A protein surface that places acidic side chains beside a hydrophobic patch poses a mixed problem: a binder must cover the nonpolar atoms without stripping the charged ones of their hydrogen-bonding partners. The pyocin activator protein PrtN from Acinetobacter presented such a site, formed by a helical face and a neighboring loop. The binder was a nanobody of 113 residues.

Target sequence: MLTDLTTSDYLFLKYRSVHIKLEDVVKEYYPNLNKENMLTRARQQRFPFTCFRIDESQKGAFFVNLHELAEVIDDIYRIQYSIFQNKVQKAIKAS

Starting nanobody: QVQLQESGGGLVQPGGSLRLSCAASGTGSIVYSPGWYRQAPGKERELVASIFSSGYTNYAESVEGRFTISRDNVKNTLYLQMNSLKPEDTAMYYCRDRLGGSWGQGTQVTVSS

Structure prediction before any mutation:
């Protein structure tokens, strides 16, 4: 019996970890963001997902939780879909 | 085009409770990915609670078990229930679309000890 893959399932197949290095997420979804700006954004909590360190030193890598990342991706789609639907409704009314 | 307005802050004793509200308004569909943030004097803003369209919630470690985020999609209102308040919870609290948007004025929470 086939079941639909969730975004979380897809991300697990891709990253093979429940906590993903932030740099790997950024390479995929923020390709123009350099490392210095990535770290600054993470420290200032300017990503839409939680960034945390396992090693509490300032030099420790940041990580992102797989399930929260999946939720963020799904919310981005839902919001963009709502914007698209509003544009379609305005186009219909303007006709 | 979501516009967010915070309210419900105040002065409270340690161990007390407050409920913050965030009224969402705008033209068209009101769809956003909200979070509660706070900023204590001399510190960076931090994300303290998030709620997603699926109903999934996430909390900063410092508030987990004490704070509860919720939303009422009929009223277009986001809530933060804050229980067992501590002096270290003293901060200006903001609601914001985690995917962007401007910061509002915030609502001050002061926990006096």
């Amino acid at each position: 019996m086939l079941t639909d893959l969730t975004t979380s399932d897809y991300l697990f197949l891709k990253y093979r970890s429940v906590h993903i290095k932030l740099e790997d997420v950024v390479k995929e979804y923020y390709p123009n963001l350099n490392k210095e700006n990535m770290l600054t954004r993470a420290r200032q909590q300017r990503f839409p997902f939680t960034c945390f360190r396992i090693d509490e030193s300032q030099k420790g890598a940041f990580f992102v939780n797989l399930h929260e990342l999946a939720e963020v991706i799904d919310d981005i789609y839902r919001i963009q879909y709502s914007i698209f639907q509003n544009k379609v409704q305005k186009a219909i009314k303007a006709s | 085009q979501v516009q967010l307005q915070e309210s419900g802050g105040g002065l409270v004793q340690p161990g007390g409770s407050l409920r913050l509200s965030c009224a969402a308004s705008g033209t068209g569909s009101i769809v956003y990915s909200p979070g509660w943030y706070r900023q204590a004097p001399g510190k960076e803003r931090e994300l303290v609670a998030s709620i997603f369209s699926s109903g999934y919630t996430n909390y900063a470690e410092s508030v987990e078990g004490r704070f509860t985020i919720s939303r009422d999609n009929v009223k277009n209102t986001l809530y933060l229930q804050m229980n067992s308040l501590k002096p270290e919870d003293t901060a200006m609290y903001y609601c914001r679309d985690r995917l962007g948007g401007s910061w509002g004025q915030g609502t001050q929470v002061t926990v006096s000890s």

Residues are numbered sequentially along each chain, not by an antibody convention. Every structure and binding outcome described here was computed, and none was measured.

In the starting model, the nanobody's second complementarity-determining region (CDR2) lay against target Glu68, Glu71 and Asp75. CDR1 reached target Asp75 and Ile79, while CDR3 met target Pro48, Asp75, Ile76 and Ile79. Each trial mutated the best design so far, called the baseline.

The first trial changed Pro34 to Ala and Phe52 to Met. Pro34, in CDR1, had no steady target contact, whereas Phe52, in CDR2, rested on target Glu68, Glu71, Val72 and Asp75. Computationally, the mutant bound more favorably and became the baseline. Met52 kept only the glutamate contacts, and the pose shifted. Binder Tyr32 settled on target Asp75 and Ile79, while binder Ser33 traded its hydrogen bond to Asp75 for one to the backbone of target Pro48. Either mutation may have permitted this resettling.

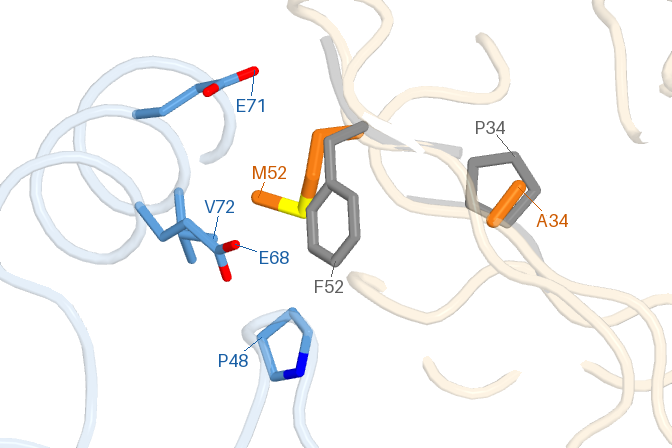
Phe52 to Met and Pro34 to Ala, with the old binder laid onto the new pose: old side chains are gray, new ones orange, and target Pro48, Glu68, Glu71 and Val72 blue. In every panel, a dashed line is a polar contact in that particular model; only those that persist from model to model count as bonds in the text.

The second trial returned Met52 to Phe and changed Tyr56 to Arg. Met52 lay against target Glu68 and Glu71, and Tyr56 grazed Glu68. The pair was predicted to be strongly detrimental. Arg56 formed a salt bridge with Glu68, but Phe52 did not reach Glu71. An exposed ion pair may have been worth too little to offset poorer packing.

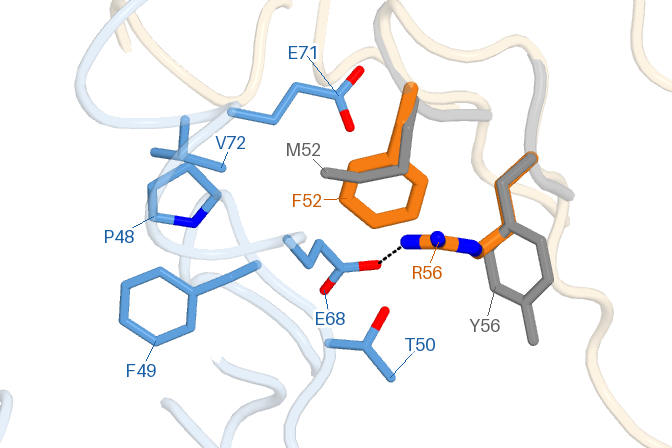
Met52 to Phe and Tyr56 to Arg, near target Glu68 and Glu71.

The third trial changed Gly28 to Thr and Tyr32 to Asn, both in CDR1. Gly28 had no steady partner, while Tyr32 covered target Asp75 and Ile79. The mutations greatly hurt predicted binding. No reliable pose emerged, so lost packing at position 32 was only a possible cause.

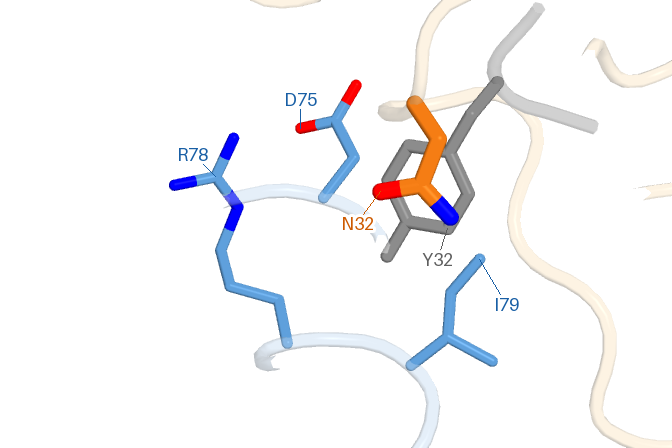
Tyr32 to Asn, with target Asp75, Arg78 and Ile79.

The fourth trial combined Tyr32 to Phe with Ser54 to Arg. Ser54, in CDR2, hydrogen-bonded to target Glu71 through both backbone and side chain. The modelled binder fell far short of the baseline and could not be placed with confidence. Each mutation removed a hydroxyl near the acidic helix, and either loss could have mattered.

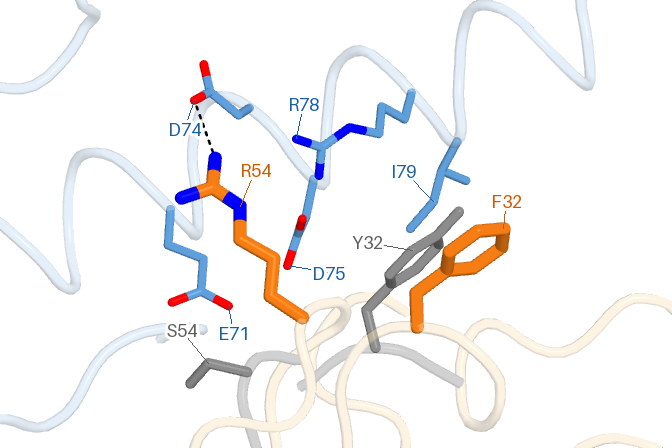
Ser54 to Arg and Tyr32 to Phe, near target Glu71, Asp75 and Ile79.

The fifth trial paired Tyr32 to Phe with Asn58 to Ser, altering a CDR2 residue that hydrogen-bonded to target Thr50. Computed binding was much less favorable. The pose was again uncertain, leaving no contacts to explain the result.

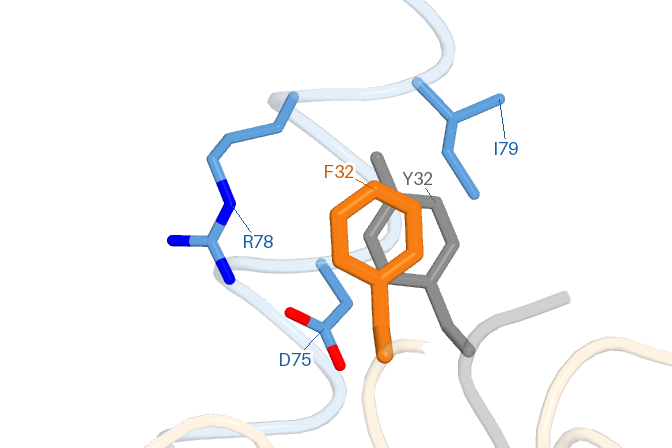
Tyr32 to Phe, with target Asp75, Arg78 and Ile79.

The sixth trial changed Ser53 to Val and Arg98 to Gln. Ser53 hydrogen-bonded to target Glu71 and Asp75. Arg98, in CDR3, bonded to the backbone of target Gln45 and Phe47 and lay across Pro48. The combination was predicted to be highly detrimental, and gave no dependable pose. Valine lacks a hydroxyl and glutamine lacks arginine's reach, so either polar anchor may have failed.

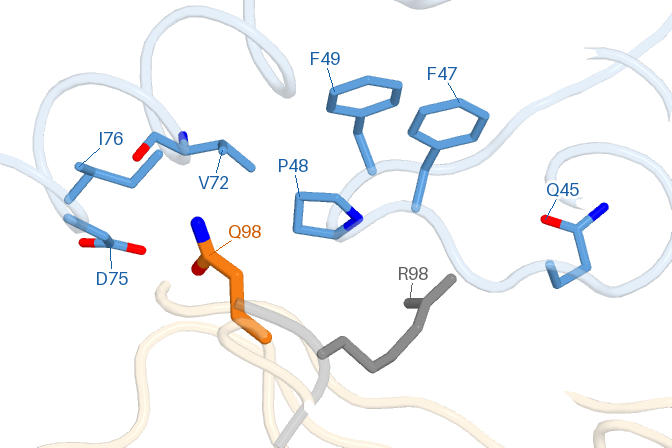
Arg98 to Gln, laid onto the earlier design's pose, near target Gln45, Phe47 and Pro48.

The seventh trial joined Tyr32 to Phe with Arg96 to His. Arg96, in CDR3, lay against target Arg46 and bonded to its backbone despite their like charges. Predicted binding suffered badly, and no trustworthy pose was found. Phe32 had now appeared in three large losses, which cast suspicion on it without isolating its effect.

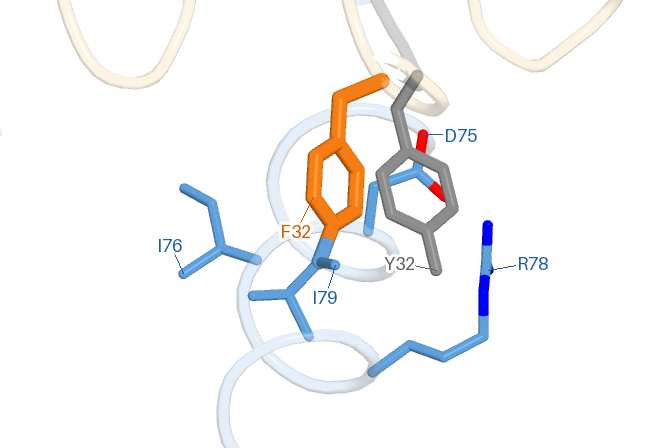
Tyr32 to Phe, with target Asp75, Ile76, Arg78 and Ile79.

The eighth trial changed Gly28 to Ile in CDR1 and Gly100 to Arg in CDR3. Neither glycine touched the target steadily. The mutant outperformed the baseline in the prediction, and both mutations were carried forward. Ile28 met target Ser82 and Ile83, and Arg100 leaned on target Ile79, although binder Ser33 lost its packing against target Pro48. The added side chains probably helped by covering more of the helix.

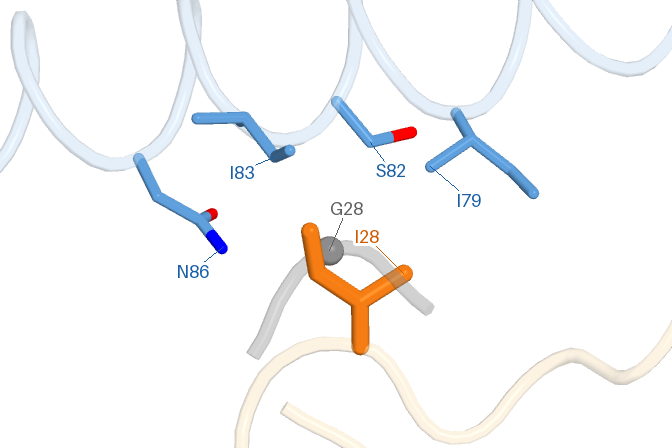
Gly28 to Ile, with target Ile79, Ser82, Ile83 and Asn86.

The ninth trial changed Tyr32 to His and Ser53 to His. Tyr32 now covered target Asp75, Arg78 and Ile79, and Ser53 bonded to target Glu71 and Asp75. Computationally, the mutant bound far less favorably. Both histidines hydrogen-bonded to Asp75, but the side-chain bond from position 53 to Glu71 vanished, and binder Ile28 and Arg100 lost packing. The new bonds apparently came at the expense of fit elsewhere.

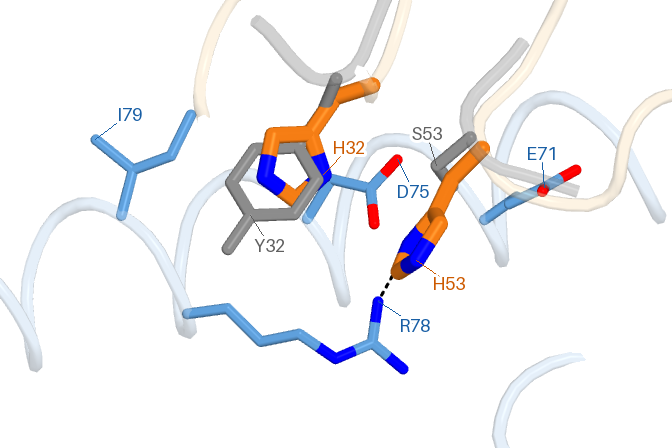
Ser53 to His and Tyr32 to His, near target Glu71, Asp75, Arg78 and Ile79.

The tenth trial changed Ser33 to Thr and Leu99 to Ile. Ser33 bonded to the backbone of target Pro48, and Leu99, in CDR3, sat among target Pro48, Val72, Asp75 and Ile79. The predicted effect was about neutral, and the baseline was kept. Thr33 only brushed Pro48 and Asp75, while Ile99 contacted target Ile76 and Ile79, perhaps preserving enough nonpolar burial to compensate.

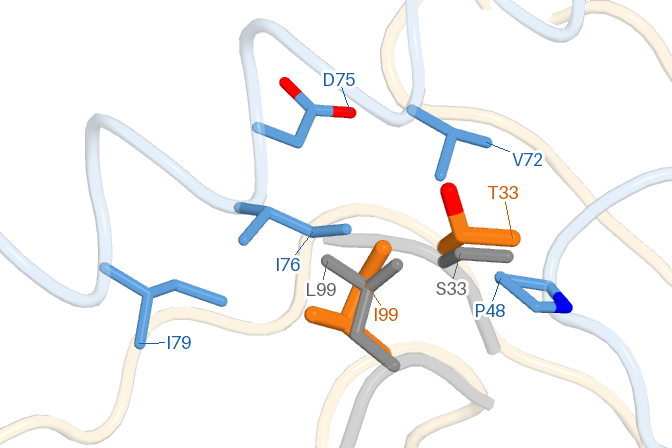
Leu99 to Ile and Ser33 to Thr, near target Pro48, Ile76 and Ile79.

The eleventh trial changed Ile28 to Leu, beside target Ser82 and Ile83, and Arg96 to Lys, beside target Arg46. These mutations hurt predicted binding. Leu28 kept the same partners, whereas Lys96 kept the backbone bond but no longer packed against Arg46. The flat guanidinium group may have offered a surface that lysine could not.

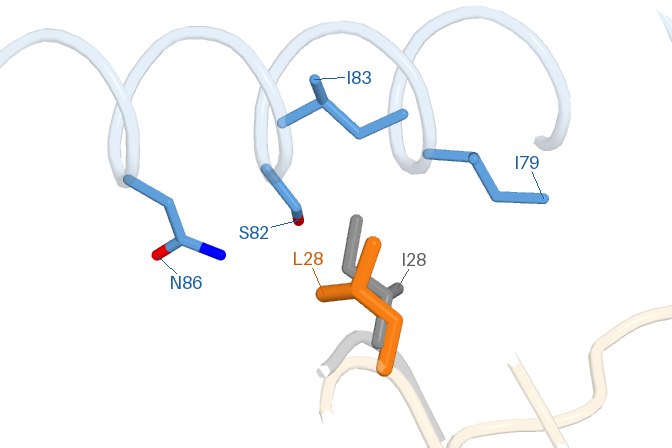
Ile28 to Leu, near target Ser82 and Ile83.

The twelfth trial changed Tyr32 to Thr and Ser54 to Gly, replacing the ring over target Asp75, Arg78 and Ile79 and the side chain bonded to target Glu71. The modelled binder performed much like the baseline, which was retained. Thr32 touched only Asp75, and Gly54 kept the backbone bond. Several other contacts lapsed, but new packing of binder Ile28 on target Ile79 and binder Leu99 on target Ile76 may have balanced them. In this setting, position 32 did not need a ring.

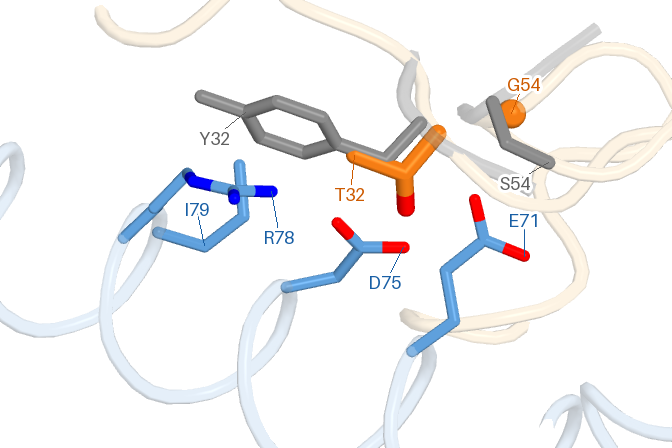
Tyr32 to Thr and Ser54 to Gly, near target Glu71, Asp75 and Ile79.

The thirteenth trial changed Val31 to Leu in CDR1 and Tyr56 to Ser in CDR2, neither of which then had a steady target contact. Computed binding was more favorable, and this mutant became the baseline. The new residues also stayed clear of the target, although binder Ser33 regained its packing on target Pro48. The contacts did little to explain the gain, which may have been indirect.

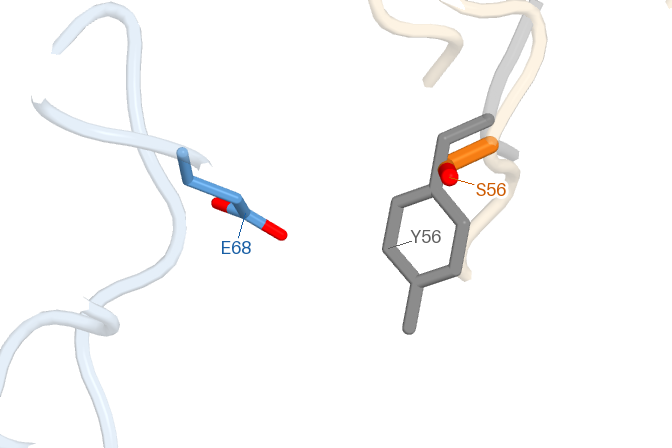
Tyr56 to Ser, with target Glu68.

The fourteenth trial changed Ile28 to Asn and Arg98 to Phe. Ile28 rested on target Ser82 and Ile83, and Arg98 held the backbone of target Gln45 and Phe47. The pair was predicted to be severely detrimental. Asn28 lost Ile83, and Phe98 stayed on target Pro48 without the hydrogen bonds, while binder Ser33 lost its hold on Pro48. Each new side chain probably had the wrong polarity for its surroundings.

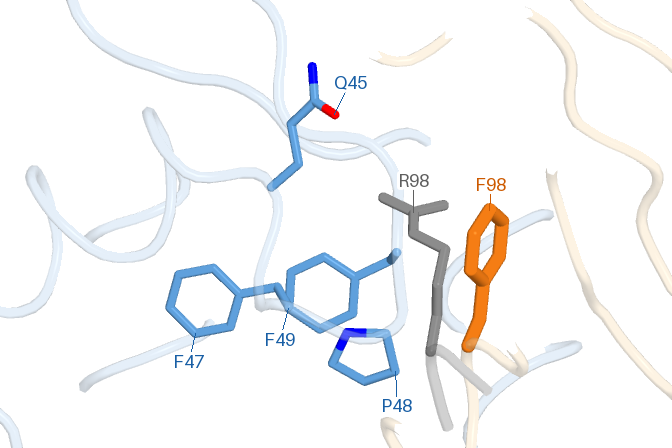
Arg98 to Phe, near target Gln45, Phe47 and Pro48.

The fifteenth trial changed Arg96 to Tyr and Arg100 to Trp, residues that lay against target Arg46 and Ile79, respectively. The mutations sharply reduced predicted binding. Tyr96 still engaged Arg46, but Trp100 merely grazed target Gln80, and the pose shifted. Binder Ile28, Tyr32 and Ser33 each lost a contact, and new bonds from binder Tyr32 and Tyr37 apparently did not compensate.

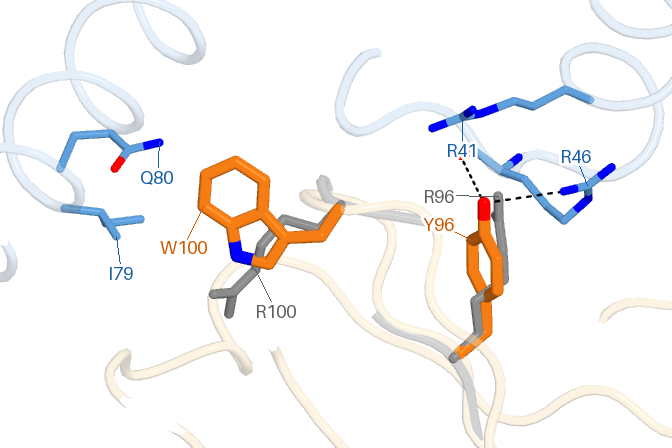
Arg96 to Tyr and Arg100 to Trp, with the old binder laid onto the new pose, near target Arg46, Ile79 and Gln80.

The sixteenth trial changed Ser54 to Arg and Arg98 to Phe, residues that hydrogen-bonded to target Glu71 and the target loop, respectively. Computationally, the mutant bound much less favorably. Arg54 gained a salt bridge with target Asp74, yet the bonds from binder positions 98 and 33 to the loop disappeared again. The repetition suggested that the grip on this backbone mattered.

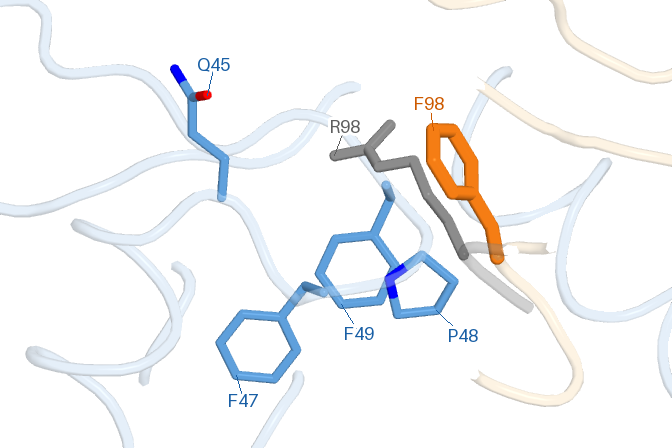
Arg98 to Phe, with target Gln45, Phe47, Pro48 and Phe49.

The seventeenth trial changed Met52 to Tyr, beside target Glu68 and Glu71, and Arg96 to Asp, beside target Arg46. The predicted effect was strongly detrimental, and the pose was unresolved. Although aspartate complemented the charge of Arg46, it may have been unable to replace the packing and backbone bond. The ring at position 52 could also have interfered.

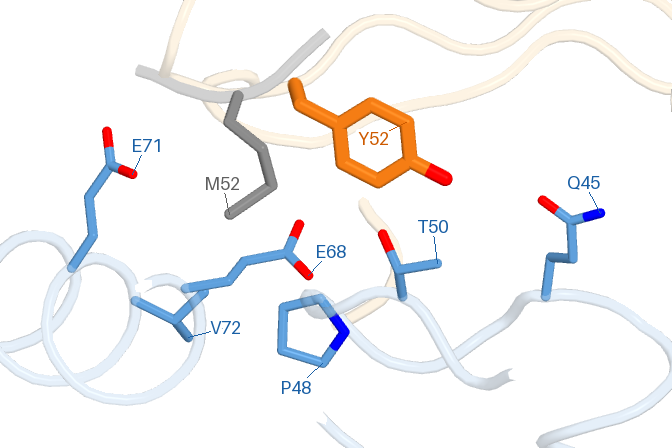
Met52 to Tyr, near target Glu68, Glu71 and Val72.

The eighteenth trial changed Ser54 to Thr, at target Glu71, and Arg100 to Ala, at target Ile79. The modelled binder underperformed the baseline by a wide margin. Thr54 preserved the bonds to Glu71, but Ala100 made no steady contact, binder Ile28 left target Ser82, and binder Arg98 lost its bond to target Gln45. Shortening residue 100 seemed the likelier cause, though it was not tested alone.

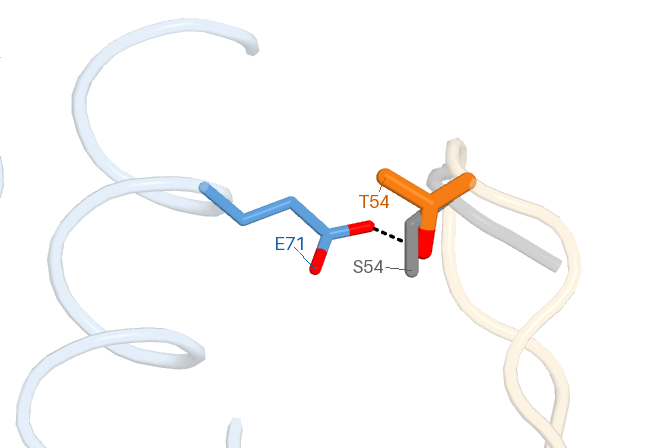
Ser54 to Thr, with target Glu71.

The best design was therefore that of the thirteenth trial, carrying Gly28 to Ile, Val31 to Leu, Pro34 to Ala, Phe52 to Met, Tyr56 to Ser and Gly100 to Arg. It was predicted to bind far better than the starting nanobody, with a confidently modelled interface.

Final nanobody: QVQLQESGGGLVQPGGSLRLSCAASGTISILYSAGWYRQAPGKERELVASIMSSGSTNYAESVEGRFTISRDNVKNTLYLQMNSLKPEDTAMYYCRDRLRGSWGQGTQVTVSS

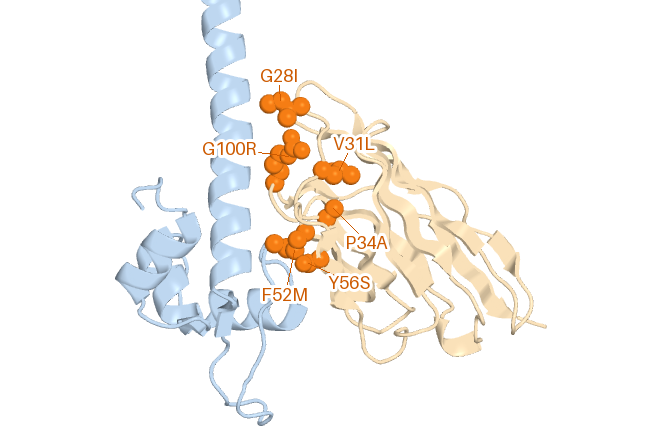
The final complex, with the target pale blue, the binder pale orange, and side chains that differ from the start as orange spheres.

The predictions favored a binder that held the target's loop and helix together, although paired mutations left each individual preference an inference. At the loop, they favored arginines at binder positions 96 and 98, long hydrogen-bond donors that reached the backbone of target Gln45, Arg46 and Phe47, supported by binder Ser33 and the framework residues Tyr37 and Leu47. At the acidic part of the helix, they favored small residues at binder positions 53 and 54, hydrogen-bonding to target Glu71 and Asp75, beside a flexible Met52. Along the nonpolar stretch, they favored aliphatic side chains at binder positions 28 and 99 and a long Arg100 against target Ile79. Binder position 32 suited tyrosine, with threonine tolerated in one pairing.

The predictions disfavored designs with Phe, Asn or His at binder position 32, rings reintroduced at 52, larger residues at 53 or 54, or replacements for the CDR3 arginines. Neither of the added salt bridges rescued a design that had lost existing packing or backbone hydrogen bonds.